Researcher: The target is glucose-inhibited division protein B from Thioalkalivibrio: MQAERIRHAGPALAGALLGLVLMACGGETTAPVTLDQLSSSAAEFDGEMVEVTGRVQSFDDPRHYWIEDHPRNRVAISPDAAVADRVGEEVRLVGRFSYDPESGRSLEVNAEATAAANASH

The starting antibody Fv has a heavy chain (HC) and a light chain (LC), each numbered sequentially: VH: QVQLVQSGAEVKKPGASVKVSCKAFGYTFTSYYIHWVRQAPGQGLEWVGWIRPNNGETNYAQKFQGRVTMTRDTSISTAYMELSRLRSDDTAVYYCARERIFNNDFDIWGQGTMVTVSS VL: DIQMTQSPSSVSASVGDRVTIACRASESIGEALNWYQQRPGKAPQLLIYAASSLQSGVPSRFSGSGSGTDFTLTINSLQPEDFATYYCQQWKSWPHTFGGGTKLEIK

Co-folded model of the target and the binder:
Amino acid sequence: MQAERIRHAGPALAGALLGLVLMACGGETTAPVTLDQLSSSAAEFDGEMVEVTGRVQSFDDPRHYWIEDHPRNRVAISPDAAVADRVGEEVRLVGRFSYDPESGRSLEVNAEATAAANASH
Amino acid sequence: QVQLVQSGAEVKKPGASVKVSCKAFGYTFTSYYIHWVRQAPGQGLEWVGWIRPNNGETNYAQKFQGRVTMTRDTSISTAYMELSRLRSDDTAVYYCARERIFNNDFDIWGQGTMVTVSS
Amino acid sequence: DIQMTQSPSSVSASVGDRVTIACRASESIGEALNWYQQRPGKAPQLLIYAASSLQSGVPSRFSGSGSGTDFTLTINSLQPEDFATYYCQQWKSWPHTFGGGTKLEIK
């Protein structure tokens, strides 16, 4: 597991570091990312805990869920329970991102971390 | 086995319309986007548009807006592309392709449908 | 639209040679690039996705590299069956544009 720590920085590059000031408790740091980053730089984030926002979409047969942004960068979501009652909604999720050559981009949602991230906003 | 099978070659006159079919086998048709890509003789690949089969949503390249219509029939796992007001420069092989939406690639292609537009 | 420029437009090489094909994007696309192989008279086939990931069943003599605007497809130890046209495709934004193709001819 690779963890990246982000600390408060001086004002010189404040904009570049603002999204990274929050530290995860329990030994693993979570960085906010965009769906664009997860799509175009998937290998960089493979295995990382990330915080990401997108609109919930689904297919039936087999039933599965993903989040997407307007340009339609997509990440599959598991477990289904994390998003099944929120189709069409914009959601903020925290979970472990992976990029599998066969199944593509996915996020295994951590319910506790997701709840914590949403409570702090 | 997973495959896409397209309708046979068409010969059309300028001003006519053509409707090409693309039938899916071996996978759940409504769980993948279908794209249409054409290739004029001796030329490269040109994207025409996509359809989301579960709800019929479409997106067309601007060049084809107003002339192309993509539809599907989920009961027979078939996508369609109709191109109207045909011109001689619409002569091409038309491919359908399945997008793996979490990989952003076209992993399965139909065999292609030659559409020839001549007077 | 993001323009994709391939070079060279054609190349002749011998069996066993190493061939390199380039693809350049008009703006940064990260790793959002695929490579397809199209043999004469056949549909394109996915070769490489996400700039460097080899599709299942593709021989290891094929490799892809690059990020941002400059990308390379390399074929090591060229085989007779590699005679084809190769296309890159970006998927950073719609429309997902293709390069103009590189035709590989065996000497």

Where is the site?

Modeller: It spans a helical stretch around target D36 and S40, strands bearing F59, W66, R74, Y99 and R105, and loops containing R72 and P101. All structures and binding outcomes here are computed, not measured.

Researcher: How should G to P at LC position 30, with Y to F at LC 49, rank against the start?

Modeller: Above it in predicted binding, so this variant becomes the reference. In CDR-L1, proline rests against target S40, which glycine only grazes. Framework LC F49 keeps the contact with target P101 but loses tyrosine's hydrogen bond to that backbone. A snugger, stiffer loop may help, though neither swap is isolated.

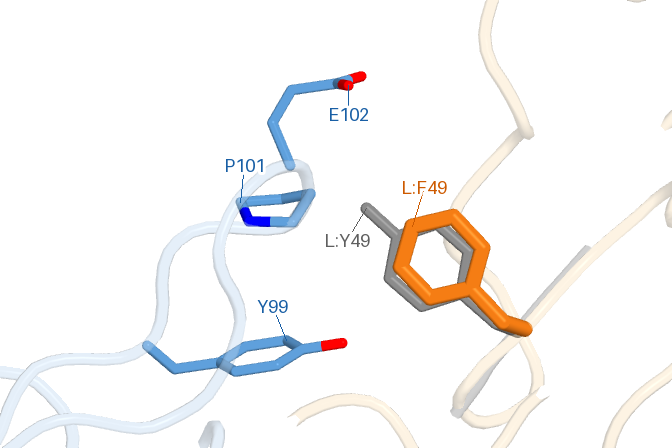
LC Y to F at 49 near target Y99, P101 and E102, with the old side chain gray, the new orange and the target blue. The close-ups each come from a single predicted structure, whose polar contacts are dashed; the text follows the consensus of the predictions, so the two can differ.

Researcher: Is Y to A at HC 33, with N to Q at HC 103, a gain-of-binding variant?

Modeller: No, predicted binding falls sharply. In the reference, HC Y33 lies against target F59 and R74, and HC N103 hydrogen-bonds to the target P101 backbone. The variant has no reliable pose, so lost aromatic packing is only a possible cause.

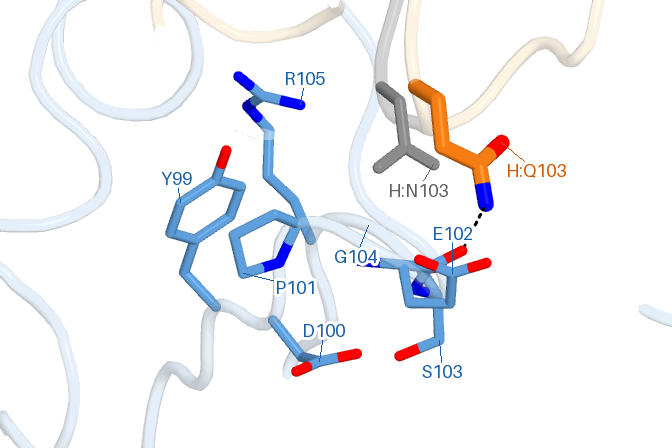
HC N to Q at 103, beside target Y99 through R105.

Researcher: Does N to S at HC 103, with N to D at HC 104, strengthen, weaken or preserve binding?

Modeller: Weakens it, by this prediction. In CDR-H3, HC D104 replaces a hydrogen bond to target R105 with salt bridges to R74 and R105, while the shorter HC S103 loses the bond to target P101. The new charge pairs may not repay that loss and the cost of stripping water from aspartate.

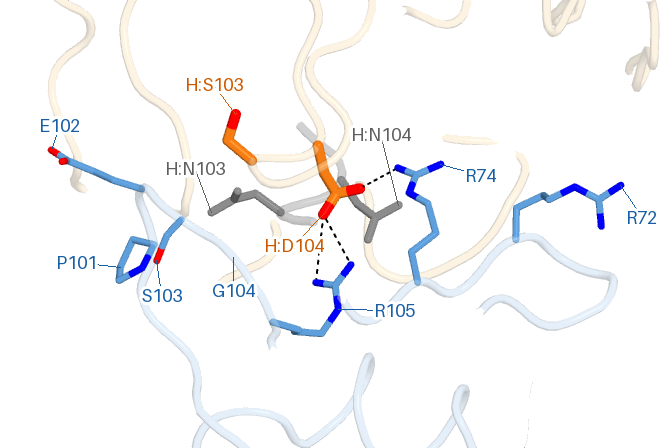
HC N to S at 103 and N to D at 104, near target R74, P101 and R105.

Researcher: How's binding affected by S to Q at HC 31 and F to W at HC 102?

Modeller: Very negatively, in the prediction. In the reference, HC S31 meets target F59 and D61, while HC F102 nestles among target H64, W66, R74, V75, A76 and G104. Larger side chains might crowd either spot, but no dependable pose emerges to show it.

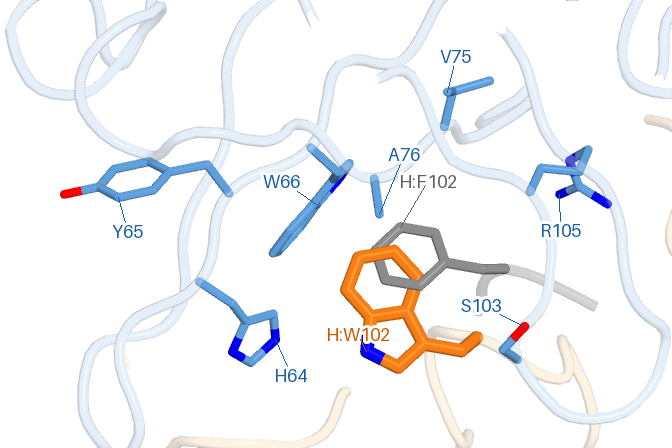
HC F to W at 102, among target H64, W66, V75 and A76.

Researcher: Does F to M at LC 49, with K to R at LC 92, compromise binding?

Modeller: No, it's a predicted improvement, and both swaps carry forward. Methionine still touches target P101, and arginine keeps the salt bridge to target D36 while losing packing against S40. Elsewhere, HC R100 gains a salt bridge and a hydrogen bond with target E102, so the benefit may be indirect.

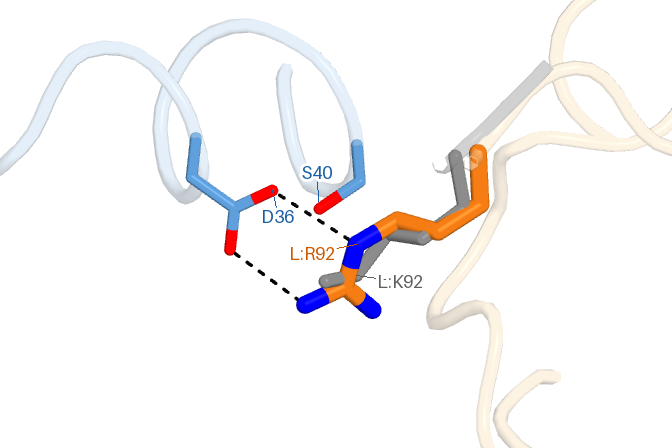
LC K to R at 92, with target D36 and S40.

Researcher: Take I to L at HC 101, plus P to N at LC 30, A to S at LC 50 and W to R at LC 91. Improvement or liability?

Modeller: Neither; modelled binding is about level, so the reference stays. HC L101 keeps isoleucine's contacts and adds target W66. LC N30 and R91 hydrogen-bond to target S40 and S39 respectively, while LC 50 still just brushes target Y99. Possibly offsetting the gains, LC R91 sits near the similarly positive target R105, and HC R100 loses its salt bridge.

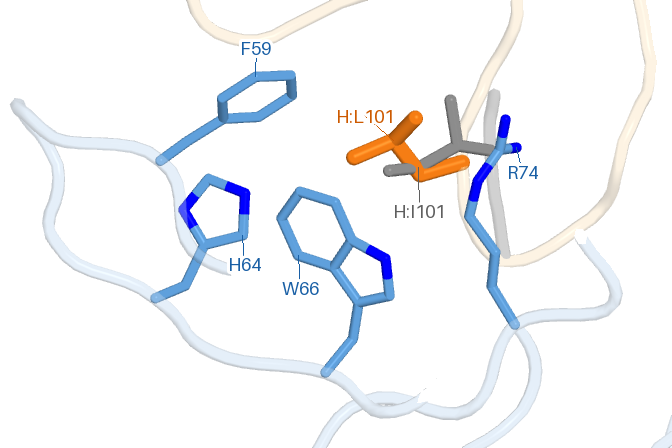
HC I to L at 101, near target F59, W66 and R74.

Researcher: Where does I to V at HC 101, with N to L at HC 103, rank?

Modeller: Far below the reference in predicted binding. Valine retains the contacts with target F59 and R74. Leucine trades the hydrogen bond to target P101 for packing along Y99 and P101 through G104. HC R100 loses its bonds to target E102, but the contacts don't clearly explain so large a drop.

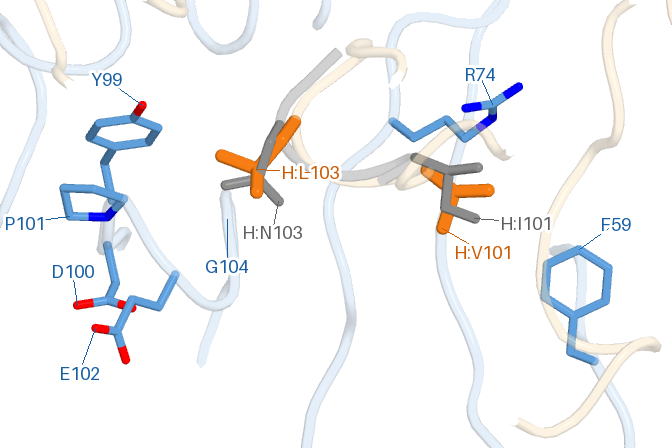
HC N to L at 103 and I to V at 101, near target F59, R74, Y99 and P101.

Researcher: Does N to D at HC 103, with N to P at HC 104, count as a gain in binding?

Modeller: No, it's a large predicted loss. The reference's asparagines hydrogen-bond to target P101 and R105. Proline lacks their polar side chain and may distort CDR-H3, though the variant's pose is too uncertain to tell.

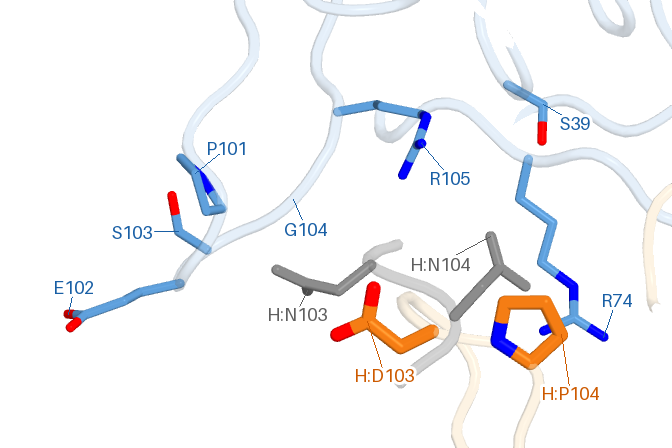
HC N to D at 103 and N to P at 104, near target R74, P101 and R105.

Researcher: What's your estimate for N to L at HC 103, with W to D at LC 94, P to N at LC 95 and H to L at LC 96?

Modeller: It strengthens predicted binding and becomes the reference. In CDR-L3, LC D94 replaces tryptophan's packing against target R72 with a salt bridge, and hydrogen-bonds to target H70. HC L103 gives up its predecessor's hydrogen bond to cover target Y99, P101, S103 and G104. LC 95 and 96 make no lasting contact before or after. The leucine and the lost HC R100 bonds also occur in a much weaker variant, so the aspartate's charge match is a plausible, unisolated contributor.

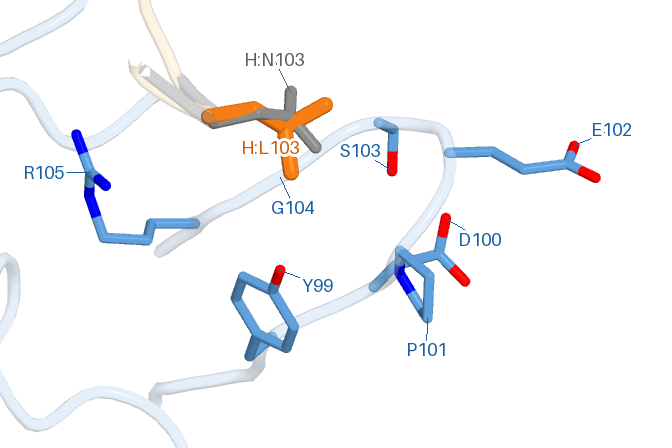
HC N to L at 103, alongside target Y99 through R105.

Researcher: How does binding respond to F to W at HC 102 and P to Y at LC 30?

Modeller: Very negatively, as modelled. Tryptophan keeps phenylalanine's contacts, and tyrosine still meets target S40, so the direct contacts don't explain it. Elsewhere, hydrogen bonds from HC Y33 to target R74 and LC R92 to target S40 disappear, perhaps because added bulk shifts the fit.

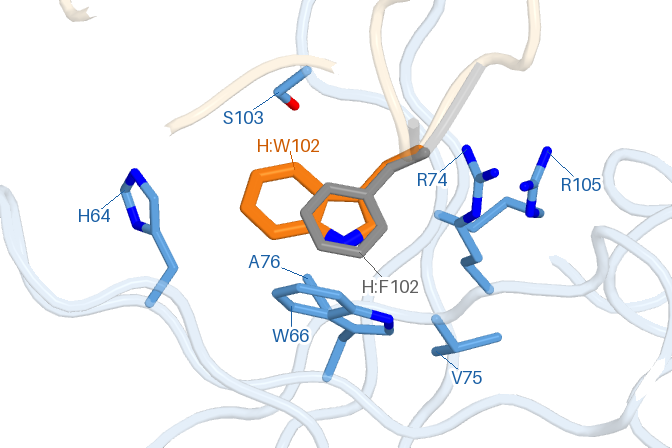
HC F to W at 102, with target H64, W66, R74 and R105.

Researcher: Does W to V at HC 50, with F to L at HC 102, compromise binding?

Modeller: Yes, severely, by prediction. In CDR-H2, valine loses tryptophan's contact with target P71. HC L102 reaches only target W66 and A76, and its backbone no longer bonds to target R105. Shrinking both aromatics probably leaves the interface underfilled.

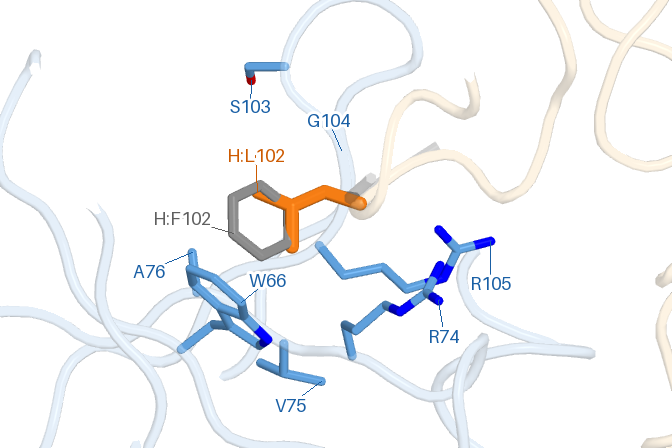
HC F to L at 102, near target W66, A76 and R105.

Researcher: Consider S to G at HC 31, Y to F at HC 33, I to P at HC 101 and W to Y at LC 91. Does that improve binding, or is it a liability?

Modeller: It improves predicted binding, and all four swaps join the reference. HC F33, lacking the hydroxyl, loses its bond to target R74 and lies against P71 and R72. HC P101 leaves target F59 and W66 but stays on R74, and its backbone hydrogen bond moves from R74 to R105. HC G31 and LC Y91 loosen contact with target F59 and S39 respectively. Proline may favorably preshape CDR-H3, but no swap can be credited alone.

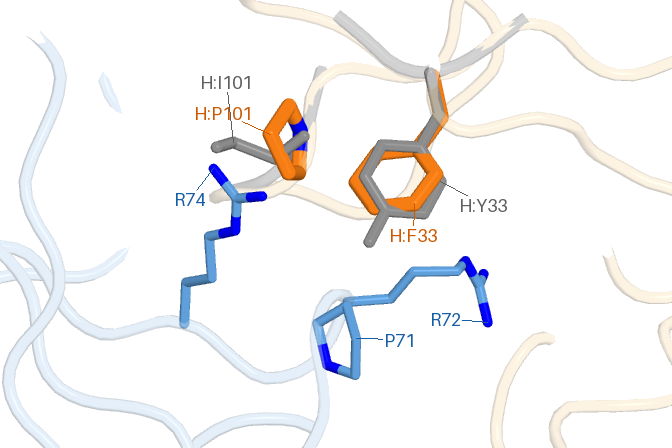
HC I to P at 101 and Y to F at 33, with the old binder overlaid on the new pose, near target P71, R72 and R74.

Researcher: How should F to L at HC 102, with D to I at LC 94, be ranked?

Modeller: Below the reference in computed binding. Leucine keeps the backbone bonds to target R105 but loses H64 and W66. Isoleucine touches target P71, giving up aspartate's bonds to H70 and R72. Either the missing ring or the missing charge could be responsible.

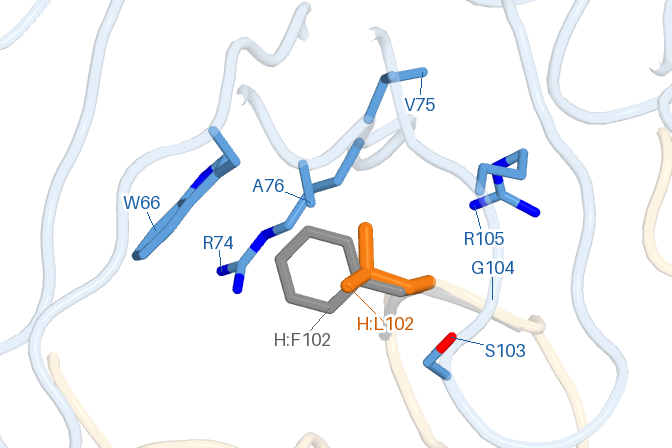
HC F to L at 102, with target W66, R74, V75 and R105.

Researcher: Is G to V at HC 31, with N to Q at LC 95, a gain-of-binding variant?

Modeller: No, predicted binding is about neutral, and the reference stands. Valine sits more fully against target F59, but HC T28 loses target F59 and D61, possibly cancelling the benefit. LC 95 still has no persistent target contact.

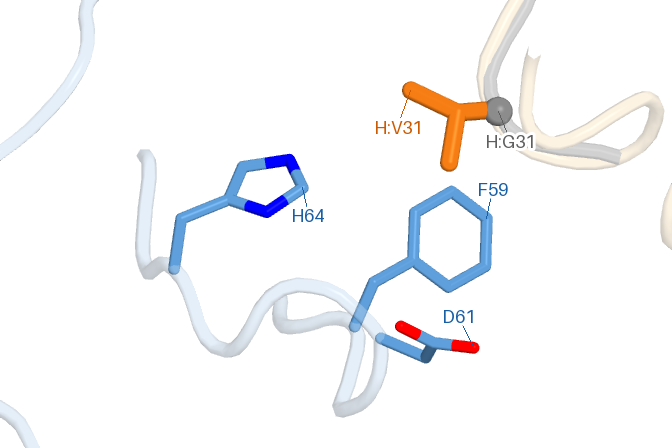
HC G to V at 31, near target F59, D61 and H64.

Researcher: Which design is best overall?

Modeller: The current reference, which has a confidently modelled interface and far better predicted binding than the start: VH: QVQLVQSGAEVKKPGASVKVSCKAFGYTFTGYFIHWVRQAPGQGLEWVGWIRPNNGETNYAQKFQGRVTMTRDTSISTAYMELSRLRSDDTAVYYCARERPFLNDFDIWGQGTMVTVSS VL: DIQMTQSPSSVSASVGDRVTIACRASESIPEALNWYQQRPGKAPQLLIMAASSLQSGVPSRFSGSGSGTDFTLTINSLQPEDFATYYCQQYRSDNLTFGGGTKLEIK

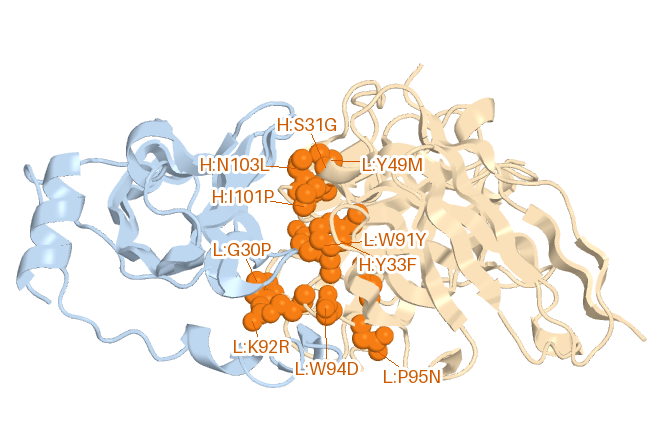
The whole final complex, with the target pale blue, the binder pale orange and side chains that differ from the start as orange spheres.

Researcher: What does this target want from a binder?

Modeller: The predictions favor phenylalanine at HC 102, with its ring among target H64, W66 and R74 through A76, and its backbone bonded to R105. Beside it, they favor compact HC P101 on target R74, hydrophobic HC L103 on target Y99 and P101, and neutral, polar HC N104 bonding to target R105.

Around target R72, they favor aromatic HC F33 and W50 with acidic HC E99 and LC D94. At the helix, LC P30 and the LC E31 backbone meet target S40, while positive LC R92 pairs with target D36. HC 31 and LC 95 appear tolerant.

They disfavor variants with tryptophan or leucine at HC 102, small side chains at HC 33 or 50, or aspartate or proline at HC 104. Every swap comes with others, so these preferences depend on context, as the opposite outcomes with HC L103 show.